Mutations in a nanobody designed against FAM102A-like

The target was the FAM102A-like protein from Bilateria: MKKKRFKFQVNFSLEELSSVPFVNGIIFSKVRLLDGGGFSDISTREEVNNHRVKWNTKFCFHCKMSANASTGILDPCMCRVSVRK

The starting nanobody, numbered sequentially along its chain, was: QVQLQESGGGLEQPGGSLRLSCATSGVGSRVLATGWYRQAPGKQRELVATFYLLGRTTYADFVEGRFTISRDNAKNTVYLQMNGLRPEDTAVYYCHAFLEDYYTDDDFEYWGQGTQVTVSS

Co-folded model of the target and the binder:
């Protein structure tokens, strides 16, 4: 079975988090690519308002992924989004 | 050990300009964001501007286009160009850095010692 590696440009928009379990605080998000590259970046720090946080932060990065050459199905690639204080 | 060295503060007249510098040293980790905060006497510290690793920049509303944050990657230095200075810009300006330790997945925040900016006629 032949595997091929492809380079993808990922455009990820982190817009809003709703139903936040607390009513106040300043929070941000960290986006970290766990496979296919070394990308890490953080959003702006925004206030929780009415159980919501709006970041409206766009991330652009490359990710190298492997695919099954005969099926075209990509292997899993993990990206972690974590909410931090 | 990570160190942040601010410089460029001083006394200036209203309408004048200053350029603040924040050099980072001792970094074995990736700096995801470098920013400036300020604190005037009797007030809370407030965010002024942030430069993110991949070139995004953000500014507080009170900046009103007067300040520009930039980075010289070769010198590991972030600058805050402050134009159109006003008396209300008088404060101690602190450099702040957010770092990621790639090996441990830990995050760290570091603060500079601050540099005084005074705007008076």
């Amino acid at each position: 079975m032949k595997k091929k590696r492809f380079k993808f440009q990922v455009n990820f928009s982190l817009e809003e988090l709703s139903s936040v379990p607390f009513v106040n605080g300043i929070i941000f998000s960290k986006v970290r690519l766990l496979d296919g590259g070394g990308f890490s970046d953080i959003s702006t720090r925004e206030e929780v308002n009415n159980h919501r946080v709006k970041w409206n932060t766009k991330f652009c990065f490359h990710c190298k992924m492997s695919a099954n050459a005969s099926t075209g199905i990509l292997d899993p690639c993990m990206c972690r989004v974590s909410v931090r204080k | 050990q990570v160190q942040l060295q601010e410089s460029g503060g001083g006394l200036e007249q209203p309408g004048g300009s200053l350029r603040l510098s924040c050099a980072t040293s001792g970094v074995g980790s990736r700096v995801l964001a470098t920013g400036w905060y300020r604190q005037a006497p009797g007030k809370q510290r407030e965010l002024v501007a942030t430069f993110y690793l991949l070139g995004r920049t953000t500014y507080a509303d009170f900046v009103e286009g007067r300040f520009t944050i930039s980075r010289d990657n070769a010198k590991n230095t972030v600058y805050l160009q402050m134009n159109g200075l006003r008396p209300e810009d008088t404060a101690v300006y602190y450099c702040h850095a957010f770092l990621e330790d790639y090996y441990t997945d830990d995050d760290f925040e570091y603060w500079g010692q601050g540099t005084q900016v005074t705007v008076s006629s």

All structures and outcomes here come from computational prediction, and none was measured in an experiment.

1. The first design was L53R/D105Y. In the starting nanobody, L53 in CDR2 grazed target S40, and D105 in CDR3 formed salt bridges with target K30, R32 and R80. The pair was expected to enhance affinity and became the incumbent. R53 paired with target D41, which lost its bridge to binder R56. Y105 lay against target R32 and S40, with a backbone hydrogen bond to K30. The new charge pair or the aromatic packing may have helped, but their shares could not be separated.

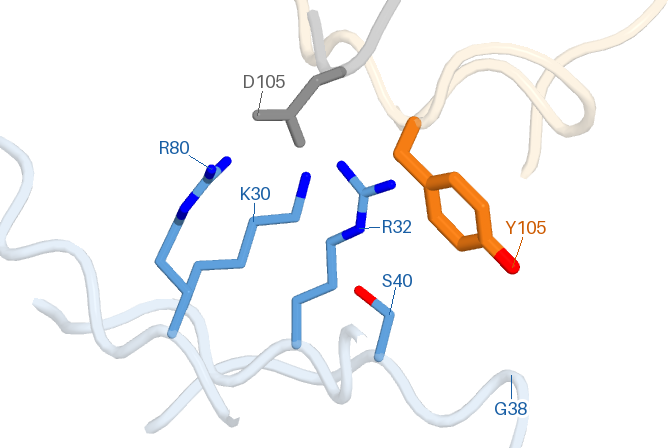
D105Y near target K30, R32, S40 and R80, with the old side chain gray, the new one orange and target residues blue. Throughout, dashed lines are the polar contacts of just the one model drawn; some don't hold up in repeat predictions, and the text doesn't count them.

2. Y52L/R53Y altered adjacent CDR2 residues. Y52 had rested on target I42 and T44 and hydrogen-bonded to the R45 backbone, while R53 bridged to target D41. A large reduction in affinity was expected. The complex could not be modelled reliably, perhaps because leucine lacks tyrosine's reach and hydroxyl, or because the charge at 53 was gone.

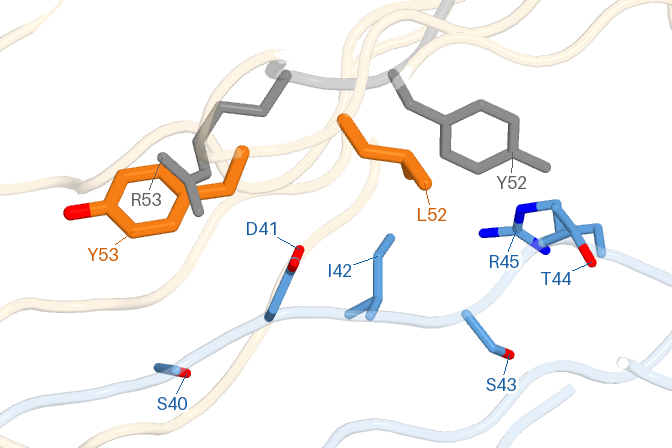
Y52L/R53Y beside target D41, I42, T44 and R45.

3. Y52R/E100A replaced the same tyrosine along with E100 in CDR3, which had a salt bridge to target K30 and a hydrogen bond to S40. This design was expected to reduce affinity sharply. No dependable binding mode emerged. Alanine can make neither of the glutamate's bonds, and arginine may sit poorly near target R45, so either mutation could have been responsible.

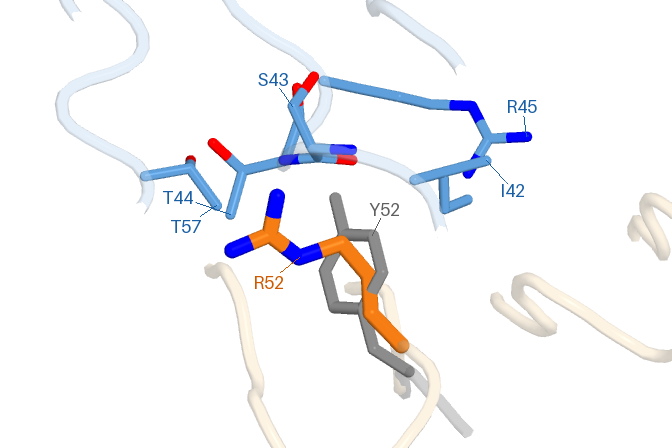
Y52R overlaid on the incumbent's pose, with target I42, T44 and R45.

4. F98Y added a hydroxyl to a CDR3 ring that lay against target F28 and I42. Affinity was expected to fall. Y98 kept both neighbours, but binder R53 lost its bridge to target D41. A polar group may be awkward against these nonpolar strand residues.

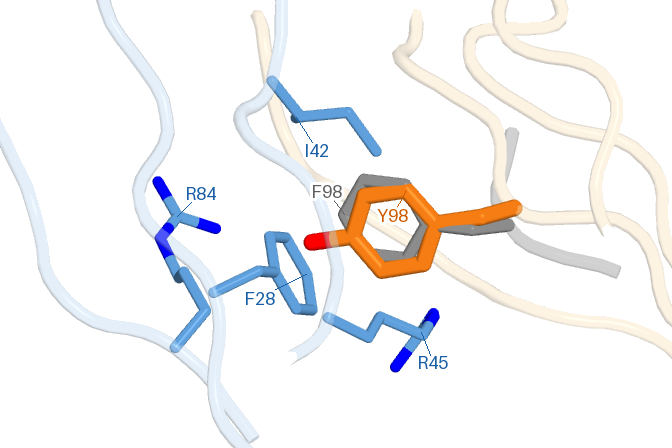
F98Y with target F28, I42, R45 and R84.

5. E100M/Y105I put aliphatic side chains in place of the glutamate bonded to target K30 and S40 and the tyrosine covering target R32 and S40. Much lower affinity was expected. The model found no convincing placement, plausibly because methionine cannot offset the lysine's charge, although the lost ring may also have mattered.

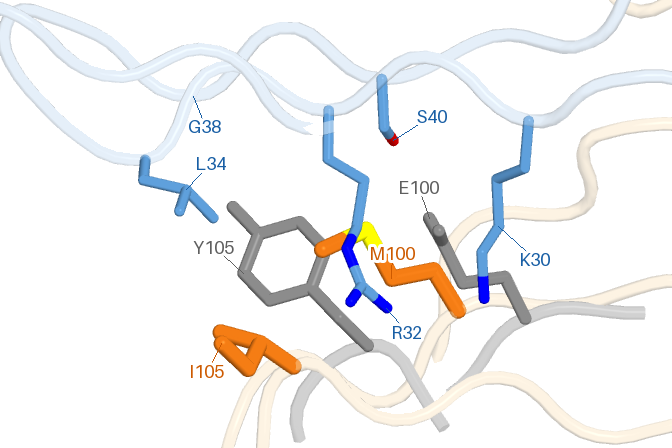
E100M/Y105I near target K30, R32 and S40.

6. Y52N/D107E changed the tyrosine lying on target I42 and T44 and lengthened a CDR3 aspartate that bridged to target K30 and R84. Together they were expected to reduce affinity greatly. The pose was too uncertain to interpret. Asparagine offers little packing surface, and glutamate, though still acidic, may have misplaced the charge.

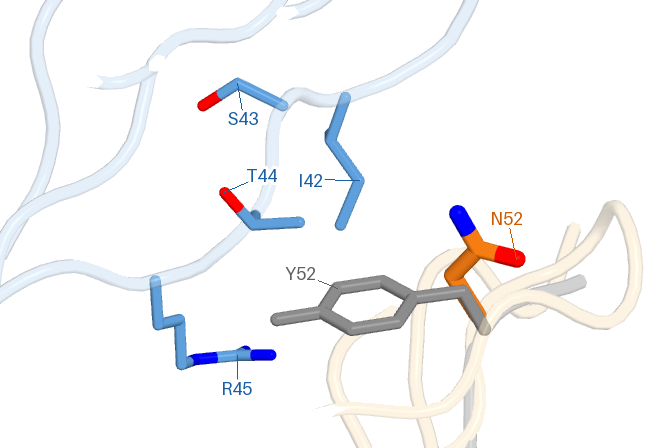
Y52N overlaid on the incumbent's pose, with target I42, S43, T44 and R45.

7. R30T shortened a CDR1 residue that only brushed target S40. It was expected to reduce affinity. T30 had no persistent contact, binder R56 displaced R53 as the partner of target D41, and binder Y105 left target S40. The cost may have come indirectly, through these shifts in other loops.

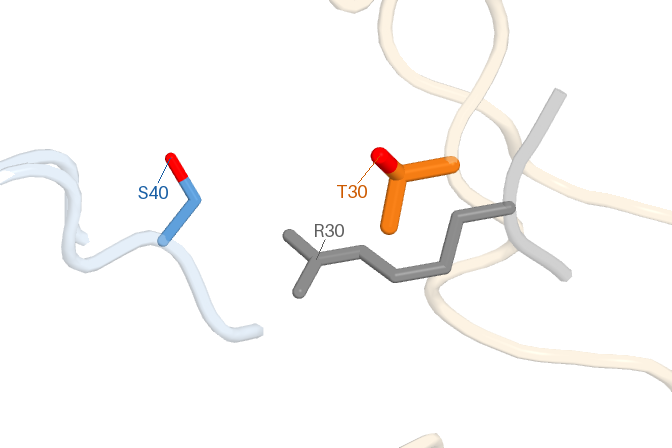
R30T beside target S40.

8. In T104M/Y105E, the CDR3 threonine had made only glancing contact with target R32, whereas the tyrosine had lain against R32 and S40. The expected reduction in affinity was large. No trustworthy complex was obtained. Since an acid should suit this basic surface, suspicion fell partly on the methionine, but neither mutation was tested alone.

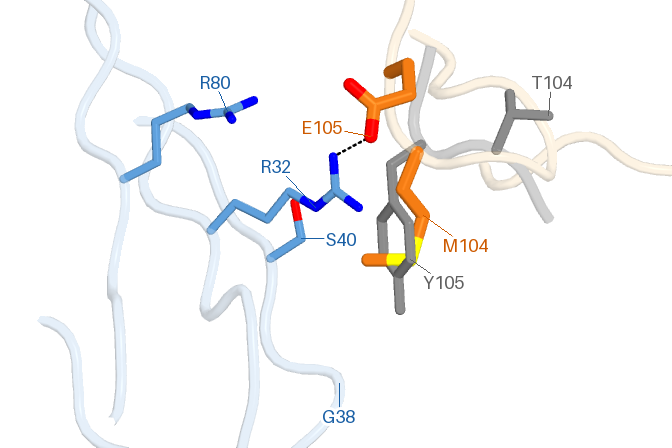
T104M/Y105E near target R32, S40 and R80.

9. T104I changed only that threonine at the fringe of target R32. Even alone, it was expected to reduce affinity severely. The nanobody had no well-defined placement, and the threonine's sparse contacts did not explain why. Its small, polar side chain might support the shape of CDR3, which would also fit the result with methionine.

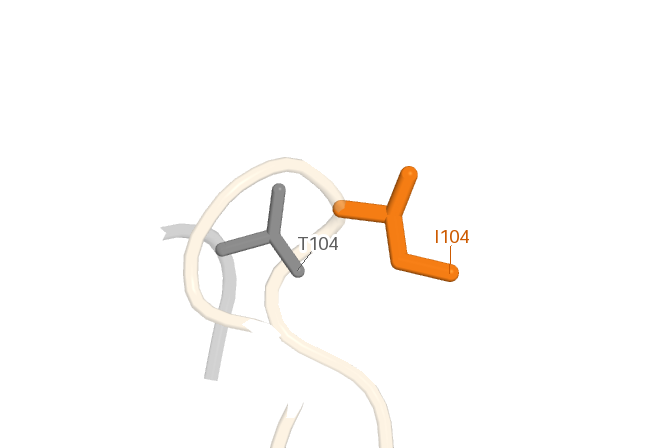
Close-up of T104I, with no target residue near enough to be drawn.

10. L32A/D107S trimmed a CDR1 leucine resting on target I42 and neutralised the aspartate paired with target K30 and R84. Affinity was expected to drop steeply. The modelled arrangement was unreliable, and the loss of nonpolar contact, of charge pairing or of both could account for the drop.

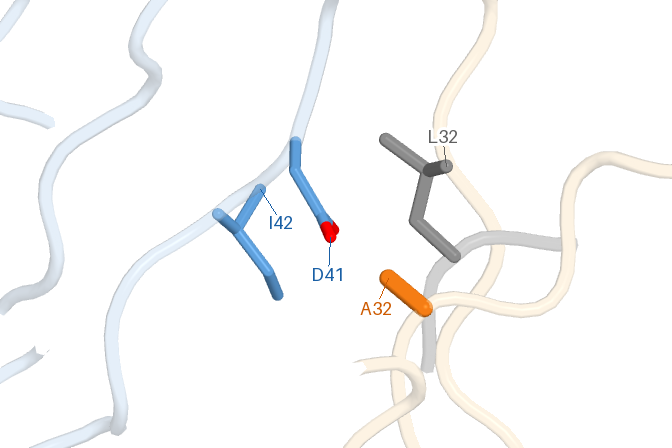
L32A beside target D41 and I42.

11. F98Y/Y105G combined the added hydroxyl beside target F28 and I42 with removal of the ring over target R32 and S40. This was expected to reduce affinity. Y98 stayed on its neighbours and G105 kept the backbone bond to target K30, but binder R53 again lost target D41 and binder Y52 lost its bond to target R45. Because F98Y alone had fared similarly, the glycine could not be clearly blamed.

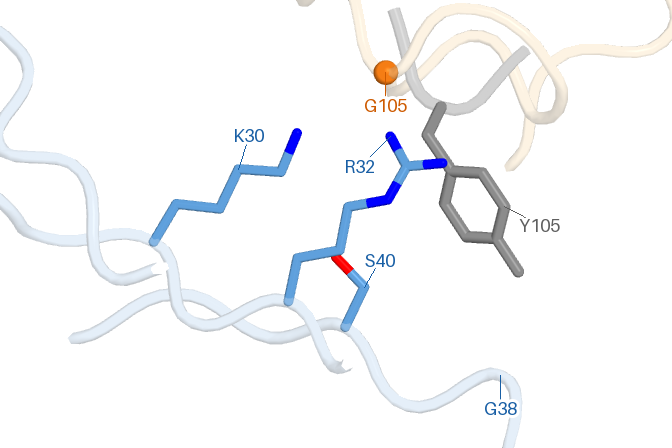
Y105G with target K30, R32, G38 and S40.

12. Y52F/D107Y removed the hydroxyl from the tyrosine bonded to the target R45 backbone and put a ring in place of the acid bridging target K30 and R84. The design was expected to reduce affinity substantially. It yielded no credible pose. Each mutation probably removed polar bonding, and tyrosine may also have been too bulky at 107.

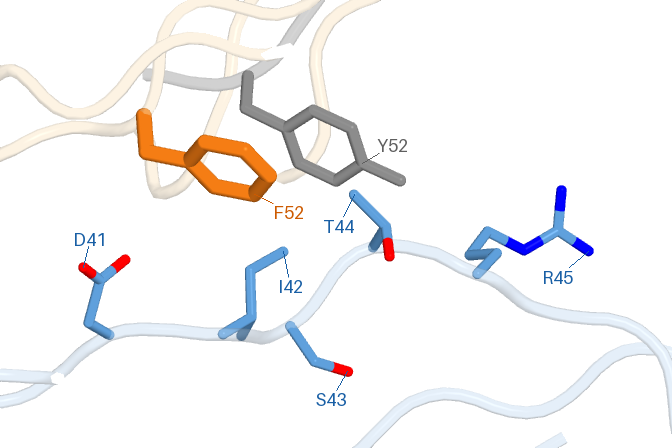
Y52F near target I42, T44 and R45.

13. Y105F took the hydroxyl from the ring covering target R32 and S40. Affinity was expected to remain essentially unchanged, and the incumbent was retained. F105 preserved that packing and the backbone bond to target K30, and also touched G38, suggesting that the hydroxyl had contributed little.

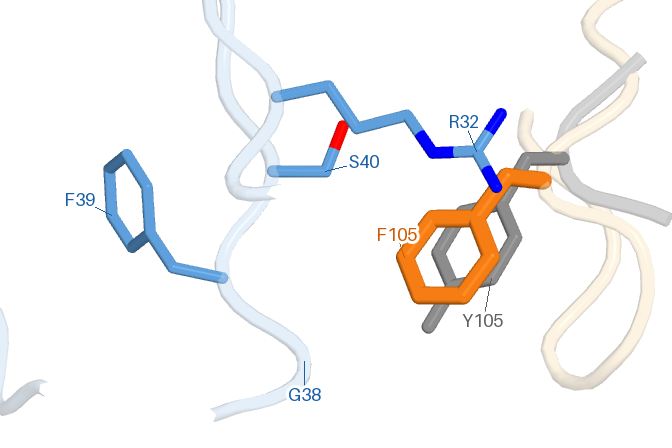
Y105F beside target R32, G38 and S40.

14. E100R reversed the charge of the residue bonded to target K30 and S40. A steep reduction in affinity was expected. The complex could not be placed with any certainty. Arginine would probably repel target K30, and the alanine and methionine designs were likewise consistent with a need for an acid here.

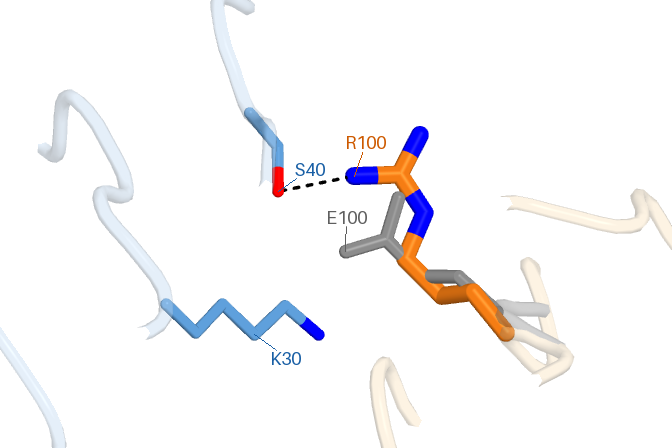
E100R facing target K30 and S40.

15. E109D shortened a CDR3 acid that had bridged to target R45 in the starting design but had no lasting contact in the incumbent. It was expected to enhance affinity, and this design became the new incumbent. D109 only skimmed target R45, so direct contacts did not explain the gain.

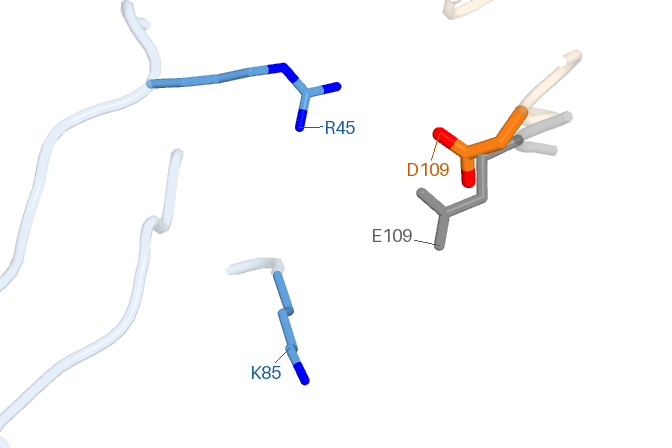
E109D near target R45 and K85.

16. F98Y was tested again, now alongside D109, with the phenylalanine still against target F28 and I42. Here it was expected to reduce affinity greatly. Y98 gained a hydrogen bond to target R84, but binder L47 left target R45 and binder Y105 lost a bond to the target G38 backbone. Accommodating the hydroxyl may have cost more than its new bond returned.

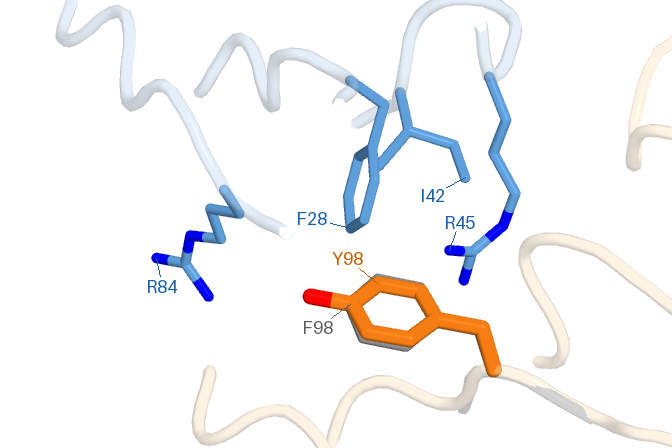
F98Y in the design carrying D109, with target F28, I42, R45 and R84.

17. Y52W/Y105D enlarged the ring on target I42 and T44 and restored aspartate at 105, where tyrosine had covered target R32, G38 and S40. The pair was expected to reduce affinity heavily. No reliable pose resulted. Aspartate had been accommodated in the starting design, making the bulky tryptophan the likelier cause, though this was not isolated.

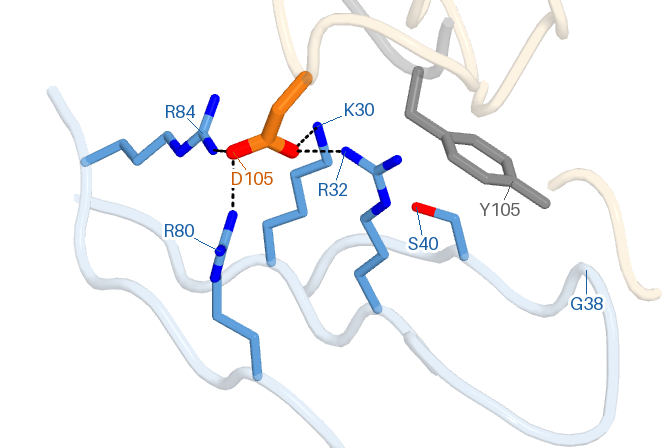
Y105D among target K30, R32, R80 and R84.

18. R53Y alone replaced the arginine paired with target D41. Far lower affinity was expected. Y53 made only faint contact with target S40 and D41, and binder L32 came away from target I42. A neutral ring apparently could not stand in for a positive charge beside this aspartate.

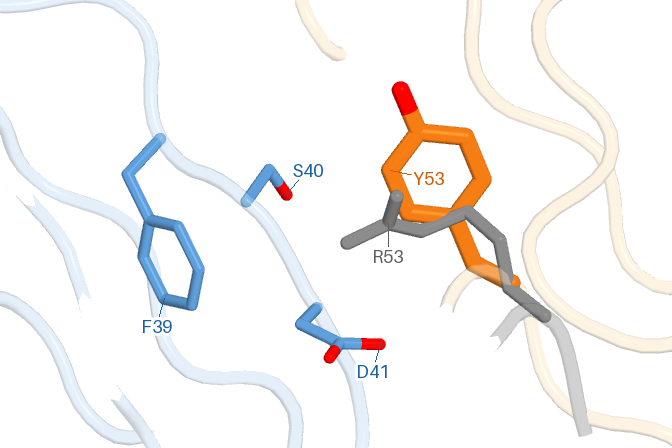
R53Y near target F39, S40 and D41.

19. L54I/Y105D changed a CDR2 leucine that scarcely reached target D41, together with the tyrosine over target R32, G38 and S40. This design was expected to enhance affinity and replaced the incumbent. I54 settled against target D41, T57 and F59, and D105 formed salt bridges with target K30, R32, R80 and R84. Binder R53 gained a bond to the target S40 backbone, while binder L47 lost its contacts. Closer CDR2 packing and better charge matching were both plausible contributors.

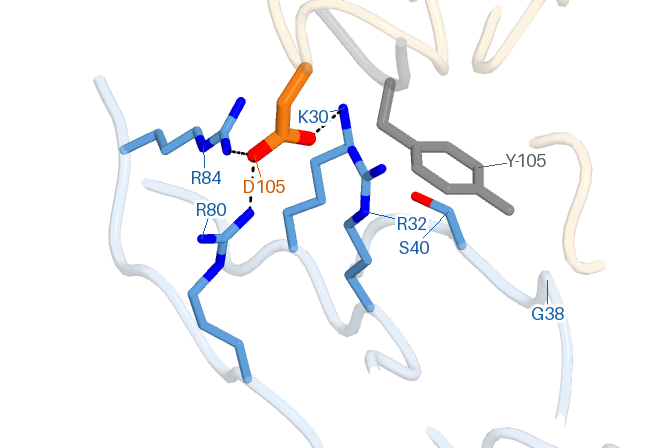
Y105D with target K30, R32, S40, R80 and R84.

The best design overall carried L53R, L54I and E109D, with position 105 back at its original aspartate. It was expected to have much higher affinity than the starting nanobody, although its interface was predicted with only moderate confidence. Its sequence was: QVQLQESGGGLEQPGGSLRLSCATSGVGSRVLATGWYRQAPGKQRELVATFYRIGRTTYADFVEGRFTISRDNAKNTVYLQMNGLRPEDTAVYYCHAFLEDYYTDDDFDYWGQGTQVTVSS

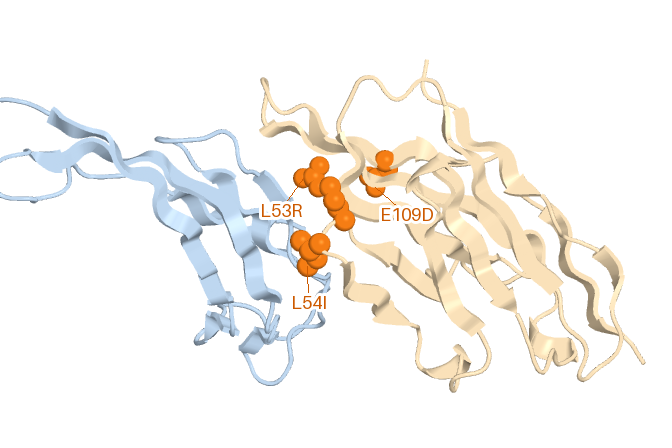
The whole final complex, with the target pale blue, the binder pale orange and the side chains that differ from the start as orange spheres.

The predictions favored a binder that met the target's basic strand residues, K30, R32, R80 and R84, with acids in CDR3: glutamate at 100 and aspartate at 105 and 107. Position 105 also accepted an aromatic ring. The opposite charge was favored at binder 53, where arginine paired with target D41. Around target F28 and I42, the preference was for nonpolar packing from binder F98 and L32, with Y52 extending along target I42 to R45. Isoleucine at binder 54 reached target T57 and F59, and aspartate was preferred to glutamate at 109.

The clearest changes to avoid, each predicted to weaken binding on its own, were a hydroxyl on F98, a positive charge at 100, tyrosine at 53, isoleucine at 104 and threonine at 30. Every design that replaced binder Y52, D107 or L32 also fared badly. Those always carried a second mutation, so the predictions supported keeping these residues without establishing what each contributed.